The target is a TolB-like translocation protein from Actinomycetes.

Target sequence: MRRAWLALAAALLLGTAATVYMTHTATPTPAVPPTSLRSGQLYFRDGGGQVASVAPADPGGSRQQSGLRCDRFAAAWPTAVCLTADVTNGLPTTTAVILDRDLRETRRLHLAGIPSRAGVSPSGRMVAWTVFVTGDSYNQGGFSTWTGILDTRTGYVVTNIENIHLYLTGGRHHAADVNYWGVTFAADDTTFYATVSTRGKTYLVRGDYAAWEARAVLAGVECPSLSPDATRVVYKKPAPGRVPWRLAVLDLRTLRSVDLAEPQGVDDQAIWLDDRTVAYARDGDVYALAADGTGAPRMLVRDASSPTPPLTPR

Starting minibinder: DISEEQVERLVDFLLSIFSRREIERLADRYLALEEDGGDEVLANLSPAGRRHLRVLLAALRRWRRRRR

Predicted starting complex, target first:
Amino acid sequence: MRRAWLALAAALLLGTAATVYMTHTATPTPAVPPTSLRSGQLYFRDGGGQVASVAPADPGGSRQQSGLRCDRFAAAWPTAVCLTADVTNGLPTTTAVILDRDLRETRRLHLAGIPSRAGVSPSGRMVAWTVFVTGDSYNQGGFSTWTGILDTRTGYVVTNIENIHLYLTGGRHHAADVNYWGVTFAADDTTFYATVSTRGKTYLVRGDYAAWEARAVLAGVECPSLSPDATRVVYKKPAPGRVPWRLAVLDLRTLRSVDLAEPQGVDDQAIWLDDRTVAYARDGDVYALAADGTGAPRMLVRDASSPTPPLTPR
Amino acid sequence: DISEEQVERLVDFLLSIFSRREIERLADRYLALEEDGGDEVLANLSPAGRRHLRVLLAALRRWRRRRR
Repeated sequence: MRRAWLALAAALLLGTAATVYMTHTATPTPAVPPTSLRSGQLYFRDGGGQVASVAPADPGGSRQQSGLRCDRFAAAWPTAVCLTADVTNGLPTTTAVILDRDLRETRRLHLAGIPSRAGVSPSGRMVAWTVFVTGDSYNQGGFSTWTGILDTRTGYVVTNIENIHLYLTGGRHHAADVNYWGVTFAADDTTFYATVSTRGKTYLVRGDYAAWEARAVLAGVECPSLSPDATRVVYKKPAPGRVPWRLAVLDLRTLRSVDLAEPQGVDDQAIWLDDRTVAYARDGDVYALAADGTGAPRMLVRDASSPTPPLTPR
Repeated sequence: DISEEQVERLVDFLLSIFSRREIERLADRYLALEEDGGDEVLANLSPAGRRHLRVLLAALRRWRRRRR
């Protein structure tokens, strides 16, 4: 039918544009041989969408190419996830590939929507993702996020965590407008934090994967990333003017926050290099910054985004 | 049909879940598609799906005008 042909044409145009871009940016290079995840290395997405790594002690040194091309990449030893934008039946979809330490595919998920965020718990067991969904998606409530979790030990997939028991200040909360994003797990593979939006407000929630509950902690904390010692989150804080977001760190015990010394603000999720230092993308490069409000940003990795923590075996 | 408030809320939502560079790539992809016959592409979607895609396109155009 004409509609099927037009949806196919749109899908082919999107796929063709991406393919033409890649083929015209350089003479096709032979595929980089598959590599394993490199212990101790920091991974990132370069400006062309390729996933590479560097030694954190010499980030200006040689880059190791992984052979992966991802719209979103996340990893923690020994697990990685690669989200790739795709088209199925004329609609945007996401392919999520779960990879082991040898960068071999262990799981493939076909998801609705456009890839937004991904994360792997510090142990490598829990994989989380967020996709942006519009149109004739399974959720017909309009545009929303679908946030899923894979437990790699059991193989169990929660395709959308929105059925989790949510508690706000007034108790158990039910609403059709609940959206989650930015899941960040603690090393216990049970405690996680995320952003939830509902009724025009956003909250940081503390989730319990085993009890299947999420409880509001504080309003106005978005895209949290949990520190390695699980005592703080680095997050995006709304800021006035030309830059929509400041980088801030919240102490989870005291609920006090400190603004970090990034004057230009950020628009992507940050990560922790260690308990004292965060890294984040700004203007097409990755910067490092002290997590205590002191210091100044320093260039860490040029032409890079979406950094991982250094991959440390546990 | 599509209120300015709804478009502004979607722009803010996109900024919550995507980086600005990611939104620029989405805008390049979807706005170029619209120029090549977007109305016919929309025909395969349900009425709700067509409304939501049009809202997304409006949000991407609004964001592109707002960015500095």

All structures and binding effects described here come from computation, not from experiment.

## Variant 1: R29E + R68V

In the starting design, the first template, binder R29 in helix 2 rests against target L14, while the C-terminal R68 grazes target R242. The variant is far inferior by the score. The binder shifts on the target, E29 only brushes target V87, and V68 finds no lasting contact. Charge reversal at position 29 is a plausible cause, although the mutations are not tested separately.

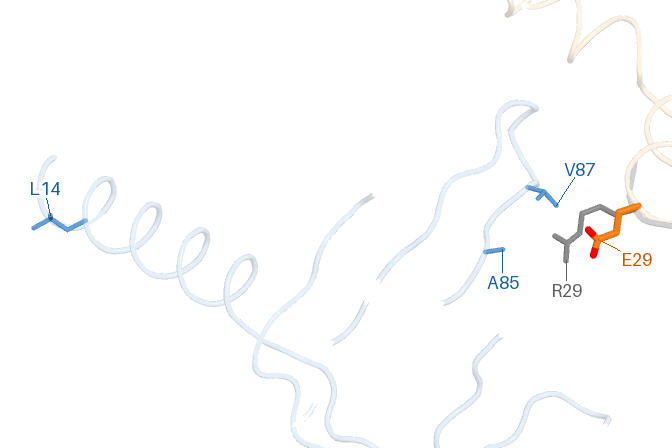
R29E beside target L14, A85 and V87, with the old side chain gray, the new one orange and target residues blue. Dashes in these pictures mark polar contacts in a single prediction; only those that persist from model to model count as bonds in the text.

## Variant 2: S16H + V41L

Binder S16 in helix 1 lies against target W181 and hydrogen-bonds to E222 and, through the backbone, K236; V41 in helix 3 has no stable contact. This pair proves superior by the score and becomes the template. H16 keeps those interactions, adds a backbone hydrogen bond to W181 and packs against W245, while L41 reaches target G90. An imidazole ring probably suits this site by combining a flat packing surface with hydrogen bonding, though L41 may share the credit.

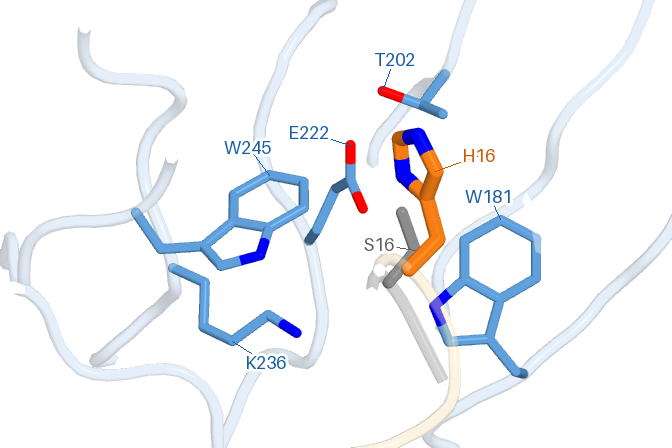
S16H among target W181, E222, K236 and W245.

## Variant 3: R20S + L56F

Binder R20, at the start of helix 2, packs against target V243 and holds D267 by a salt bridge and a backbone hydrogen bond. L56 in helix 4 skims target I114, F132 and F143. The score is essentially unchanged, and the template stays. S20 keeps the backbone bond and replaces the salt bridge with a hydrogen bond, while F56 packs against I114 and F132. The arginine appears dispensable, unless the added packing offsets its loss.

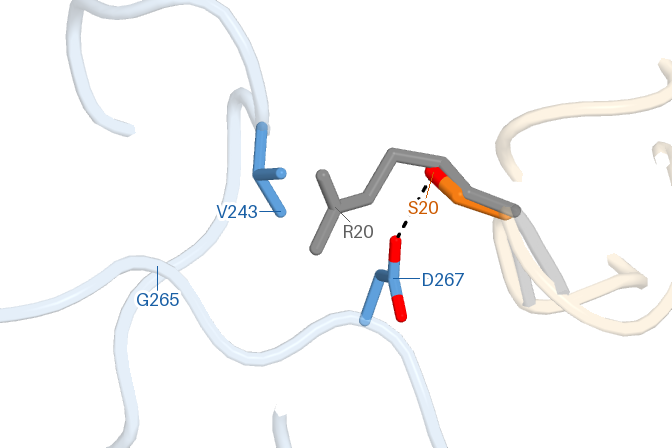
R20S near target V243 and D267.

## Variant 4: S19D + L41W

Binder S19, in the loop after helix 1, sits against target D267 and D268, and L41 meets target G90. By the score, the result is inferior to the template. D19 forms a salt bridge with target R72 but also lies near the negative D268, and W41 only grazes target V87, T88 and G90. Binder H16 loses its backbone bond to K236. Repulsion may outweigh the new bridge, or the indole may fit poorly.

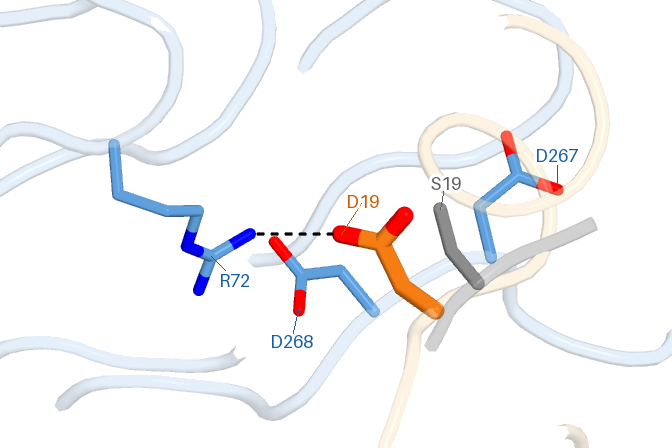
S19D with target R72, D267 and D268.

## Variant 5: L10W + E22Q

Binder L10 in helix 1 packs against target F132 and F143. E22 in helix 2 forms salt bridges with target R72 and R117, despite the nearby D268. The variant is inferior by the score, and by a wide margin. W10 leaves F132, packing against F143 and G141 and hydrogen-bonding to the latter's backbone. Q22 bonds to the backbone of target P115 and S116. These neutral hydrogen bonds seem a poor exchange for the lost charge pairing and hydrophobic contact.

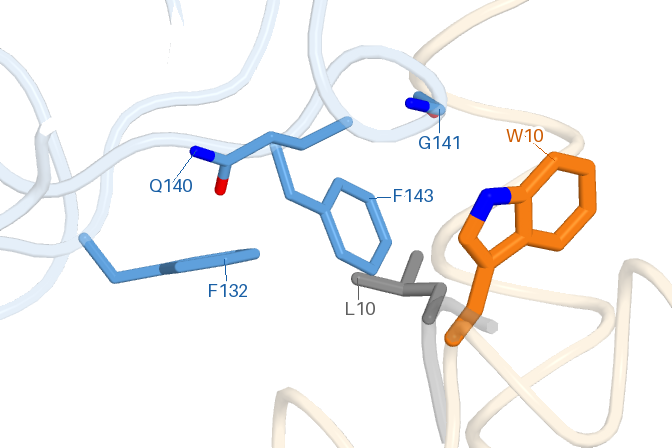
L10W beside target F132, G141 and F143.

## Variant 6: L10H + Y30A

Binder L10 covers target F132 and F143, while Y30 in helix 2 lies against target P92 and I114. This combination is far inferior by the score. The complex cannot be modelled reliably, so the new contacts are unknown. A more polar residue at one hydrophobic patch and a truncated side chain at another could each weaken the predicted binding.

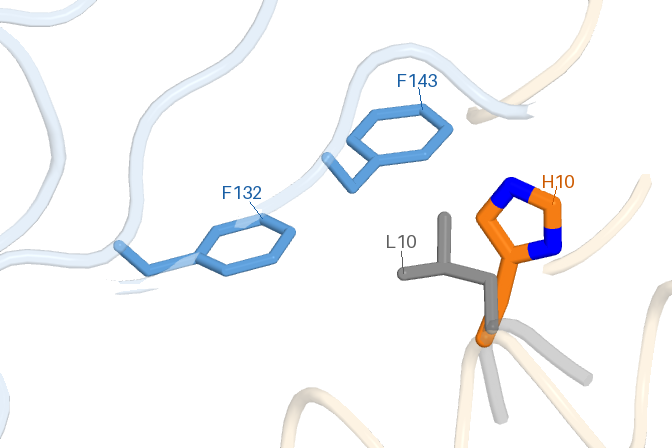
L10H laid onto the template's pose, with target F132 and F143.

## Variant 7: L10V + V55I

Binder L10 and V55, the latter in helix 4, both touch target F143, and L10 also reaches F132. The variant is about level with the template by the score and is not kept. V10 retains only F143, I55 has no lasting contact, and binder R20 loses its salt bridge to target D267. A smaller aliphatic residue thus seems tolerable at position 10, even without reaching F132.

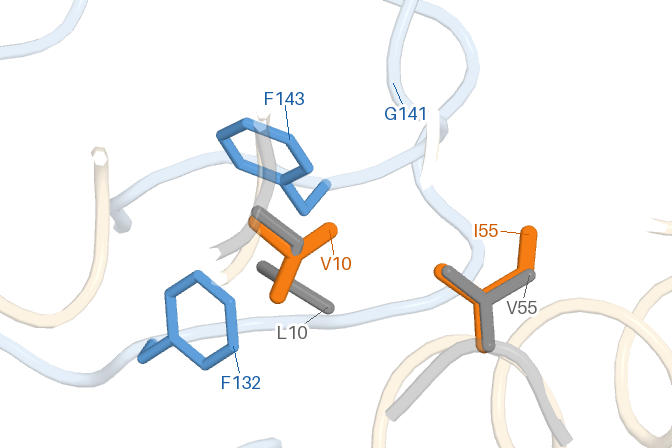
L10V + V55I near target F132, G141 and F143.

## Variant 8: L14E + L45E

Binder L14 in helix 1 rests on target F132, and L45, in the loop after helix 3, rests on target L91. The score marks the variant as far inferior. No dependable binding arrangement emerges. Both mutations put a carboxylate where a leucine met a nonpolar partner, so the cost of shedding water without a compensating charge is a likely explanation.

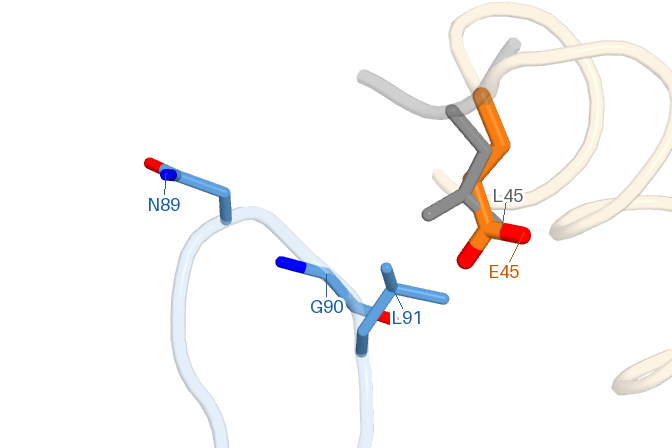
L45E laid onto the template's pose, with target N89, G90 and L91.

## Variant 9: L10F + N44I

Binder L10 packs against target F132 and F143, whereas the loop residue N44 just brushes target N89. Together the mutations are inferior by the score. F10 contacts both phenylalanines, and I44 packs against N89. Binder R20 loses its salt bridge to target D267, but that also happens in variant 7 without penalty. The contacts leave this decline unexplained.

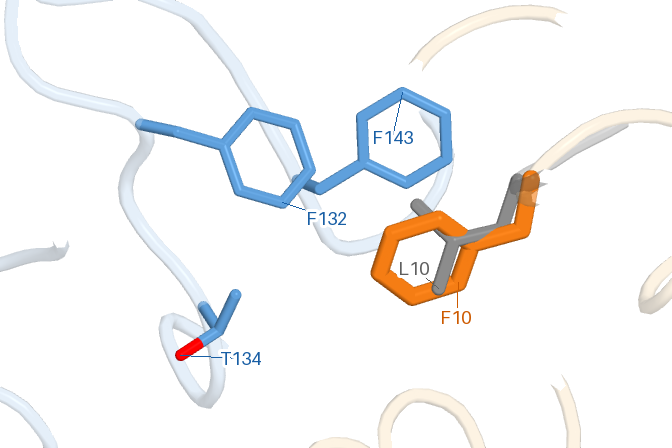
L10F next to target F132, T134 and F143.

## Variant 10: R21Y + E22M

Binder R21 in helix 2 lies against target G284, and its neighbor E22 pairs with target R72 and R117. The variant comes out inferior by the score. Y21 makes only glancing contact with target R45 and G47, as does M22 with R72 and P115. As in variant 5, removing the carboxylate accompanies a decline, suggesting that the target's arginines favor an acidic partner, though a second mutation is present both times.

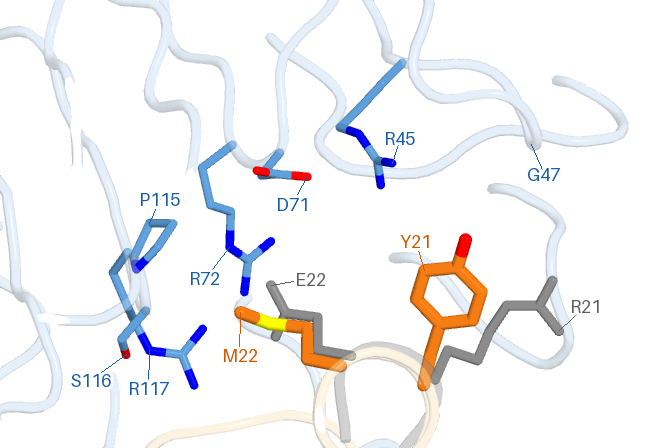
R21Y + E22M amid target R45, G47, R72, P115 and R117.

## Variant 11: L14V + R68F

Binder L14 packs against target F132, and R68 lightly touches target R242. Judged by the score, the variant is inferior. V14 still meets F132, while F68 has no stable partner. Valine is shorter and less favorable in a helix than leucine, which may matter here, but the contacts offer no clear cause.

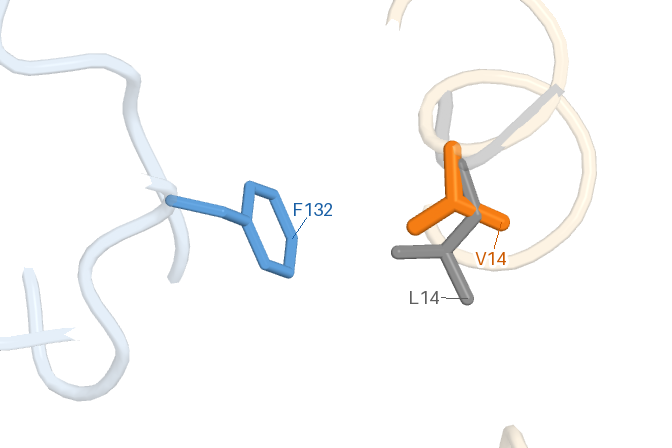
L14V against target F132.

## Variant 12: L42F + H52N

Binder L42 in helix 3 makes no lasting target contact. H52 in helix 4 hydrogen-bonds to the backbone of target G135 and packs against G135, G142 and F143. The variant is superior by the score and takes over as the template. N52 bonds to the backbone of target T134 instead and keeps F143, while binder Y30 gains contact with target V87. The compact amide may fit this loop better, or F42, still without a steady target contact, may help through the binder's own fold.

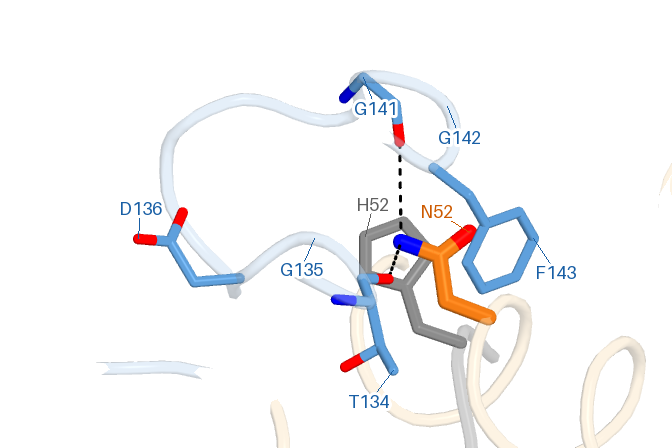
H52N beside target T134, G135, G142 and F143.

## Variant 13: R20S + G37M

Binder R20 now packs against target V243 and D267, bonds to D267 through the backbone, and sits near the like-charged R242. G37, at the end of helix 2, has no stable contact. Superior by the score, this variant becomes the template. S20 keeps the backbone bond and adds another hydrogen bond to D267, while M37 grazes target T88. Nearby, binder R29 and L33 gain packing against V87 and T88, respectively.

R20S gives no net gain in variant 3, on an earlier template and with another partner mutation. The benefit here may therefore come from removing the newer repulsion with R242, from methionine steadying the helix, or from both.

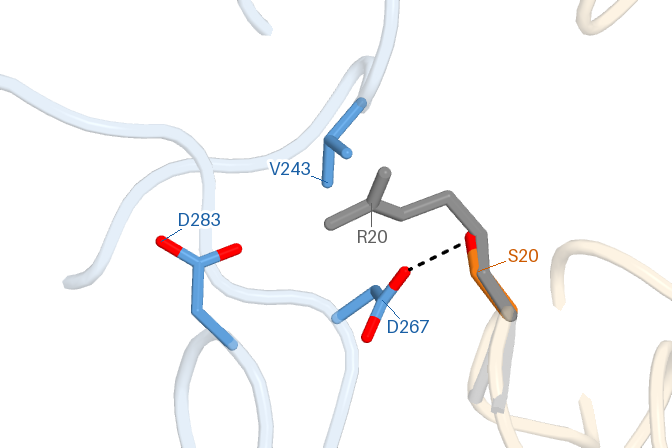
R20S with target V243, D267 and D283.

## Variant 14: I17K + R29E

Binder I17 in helix 1 packs against target F132, T145 and W181 and makes backbone hydrogen bonds to S116 and R117. R29 now forms a salt bridge with target D71, bonds to the backbone of A85 and packs against V87. The variant is greatly inferior by the score. K17 loses F132 and R117, and E29 has no lasting contact. Lysine probably suits the largely nonpolar site poorly, and glutamate cannot pair with D71. R29E also features in the steep decline of variant 1, but never alone.

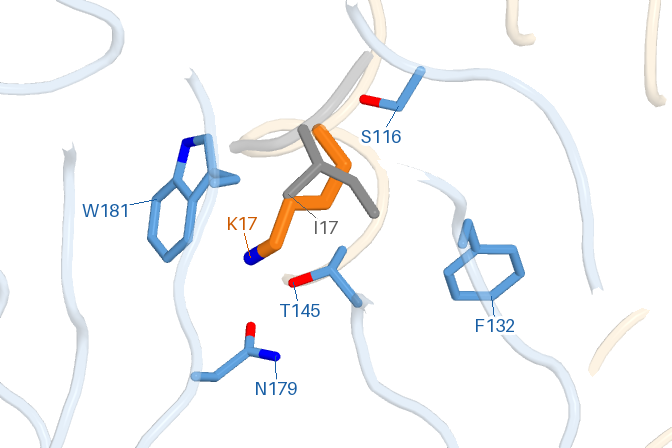
I17K among target S116, F132, T145 and W181.

## What the target favors

The best design is the template from variant 13, carrying S16H + R20S + G37M + V41L + L42F + H52N. It is far superior to the start by the score, and its interface is predicted with confidence.

Final sequence: DISEEQVERLVDFLLHIFSSREIERLADRYLALEEDMGDELFANLSPAGRRNLRVLLAALRRWRRRRR

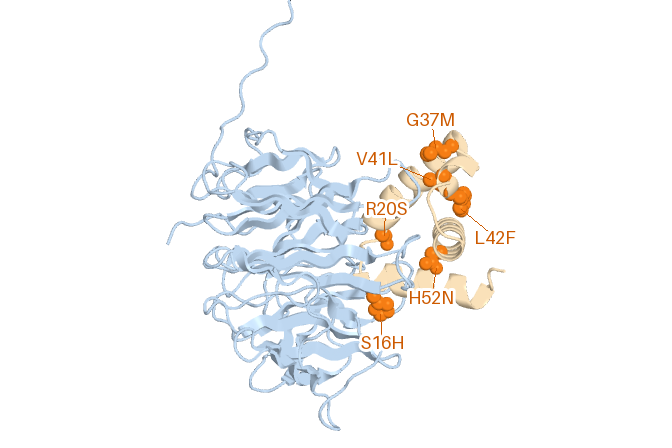
The whole final complex, with the target pale blue, the binder pale orange and side chains that differ from the start as orange spheres.

The predictions favor a hydrophobic face formed by binder L10, F13, L14, I17 and F18 around target F132, extending to I114, F143 and W181. Position 10 appears to suit a modest aliphatic side chain, and positions 14 and 17 their original leucine and isoleucine. A second, largely nonpolar group, binder Y30, L33, L41 and L45, covers the target loop from V87 to P92.

Around this core, the favored residues match their polar partners: binder H16 at target W181, E222 and W245, S20 at D267, and N52 at the T134 backbone. Charge pairing places acidic binder E22 against target R72 and R117, and basic binder R29 against target D71.

Since every mutation is tested in a pair, individual preferences remain inferences. The predictions argue against charges at binder positions 14, 17 and 45, aromatic rings at 10, truncation at 30, an acid at 19 beside target D268, and loss of the charge at 22 or its reversal at 29.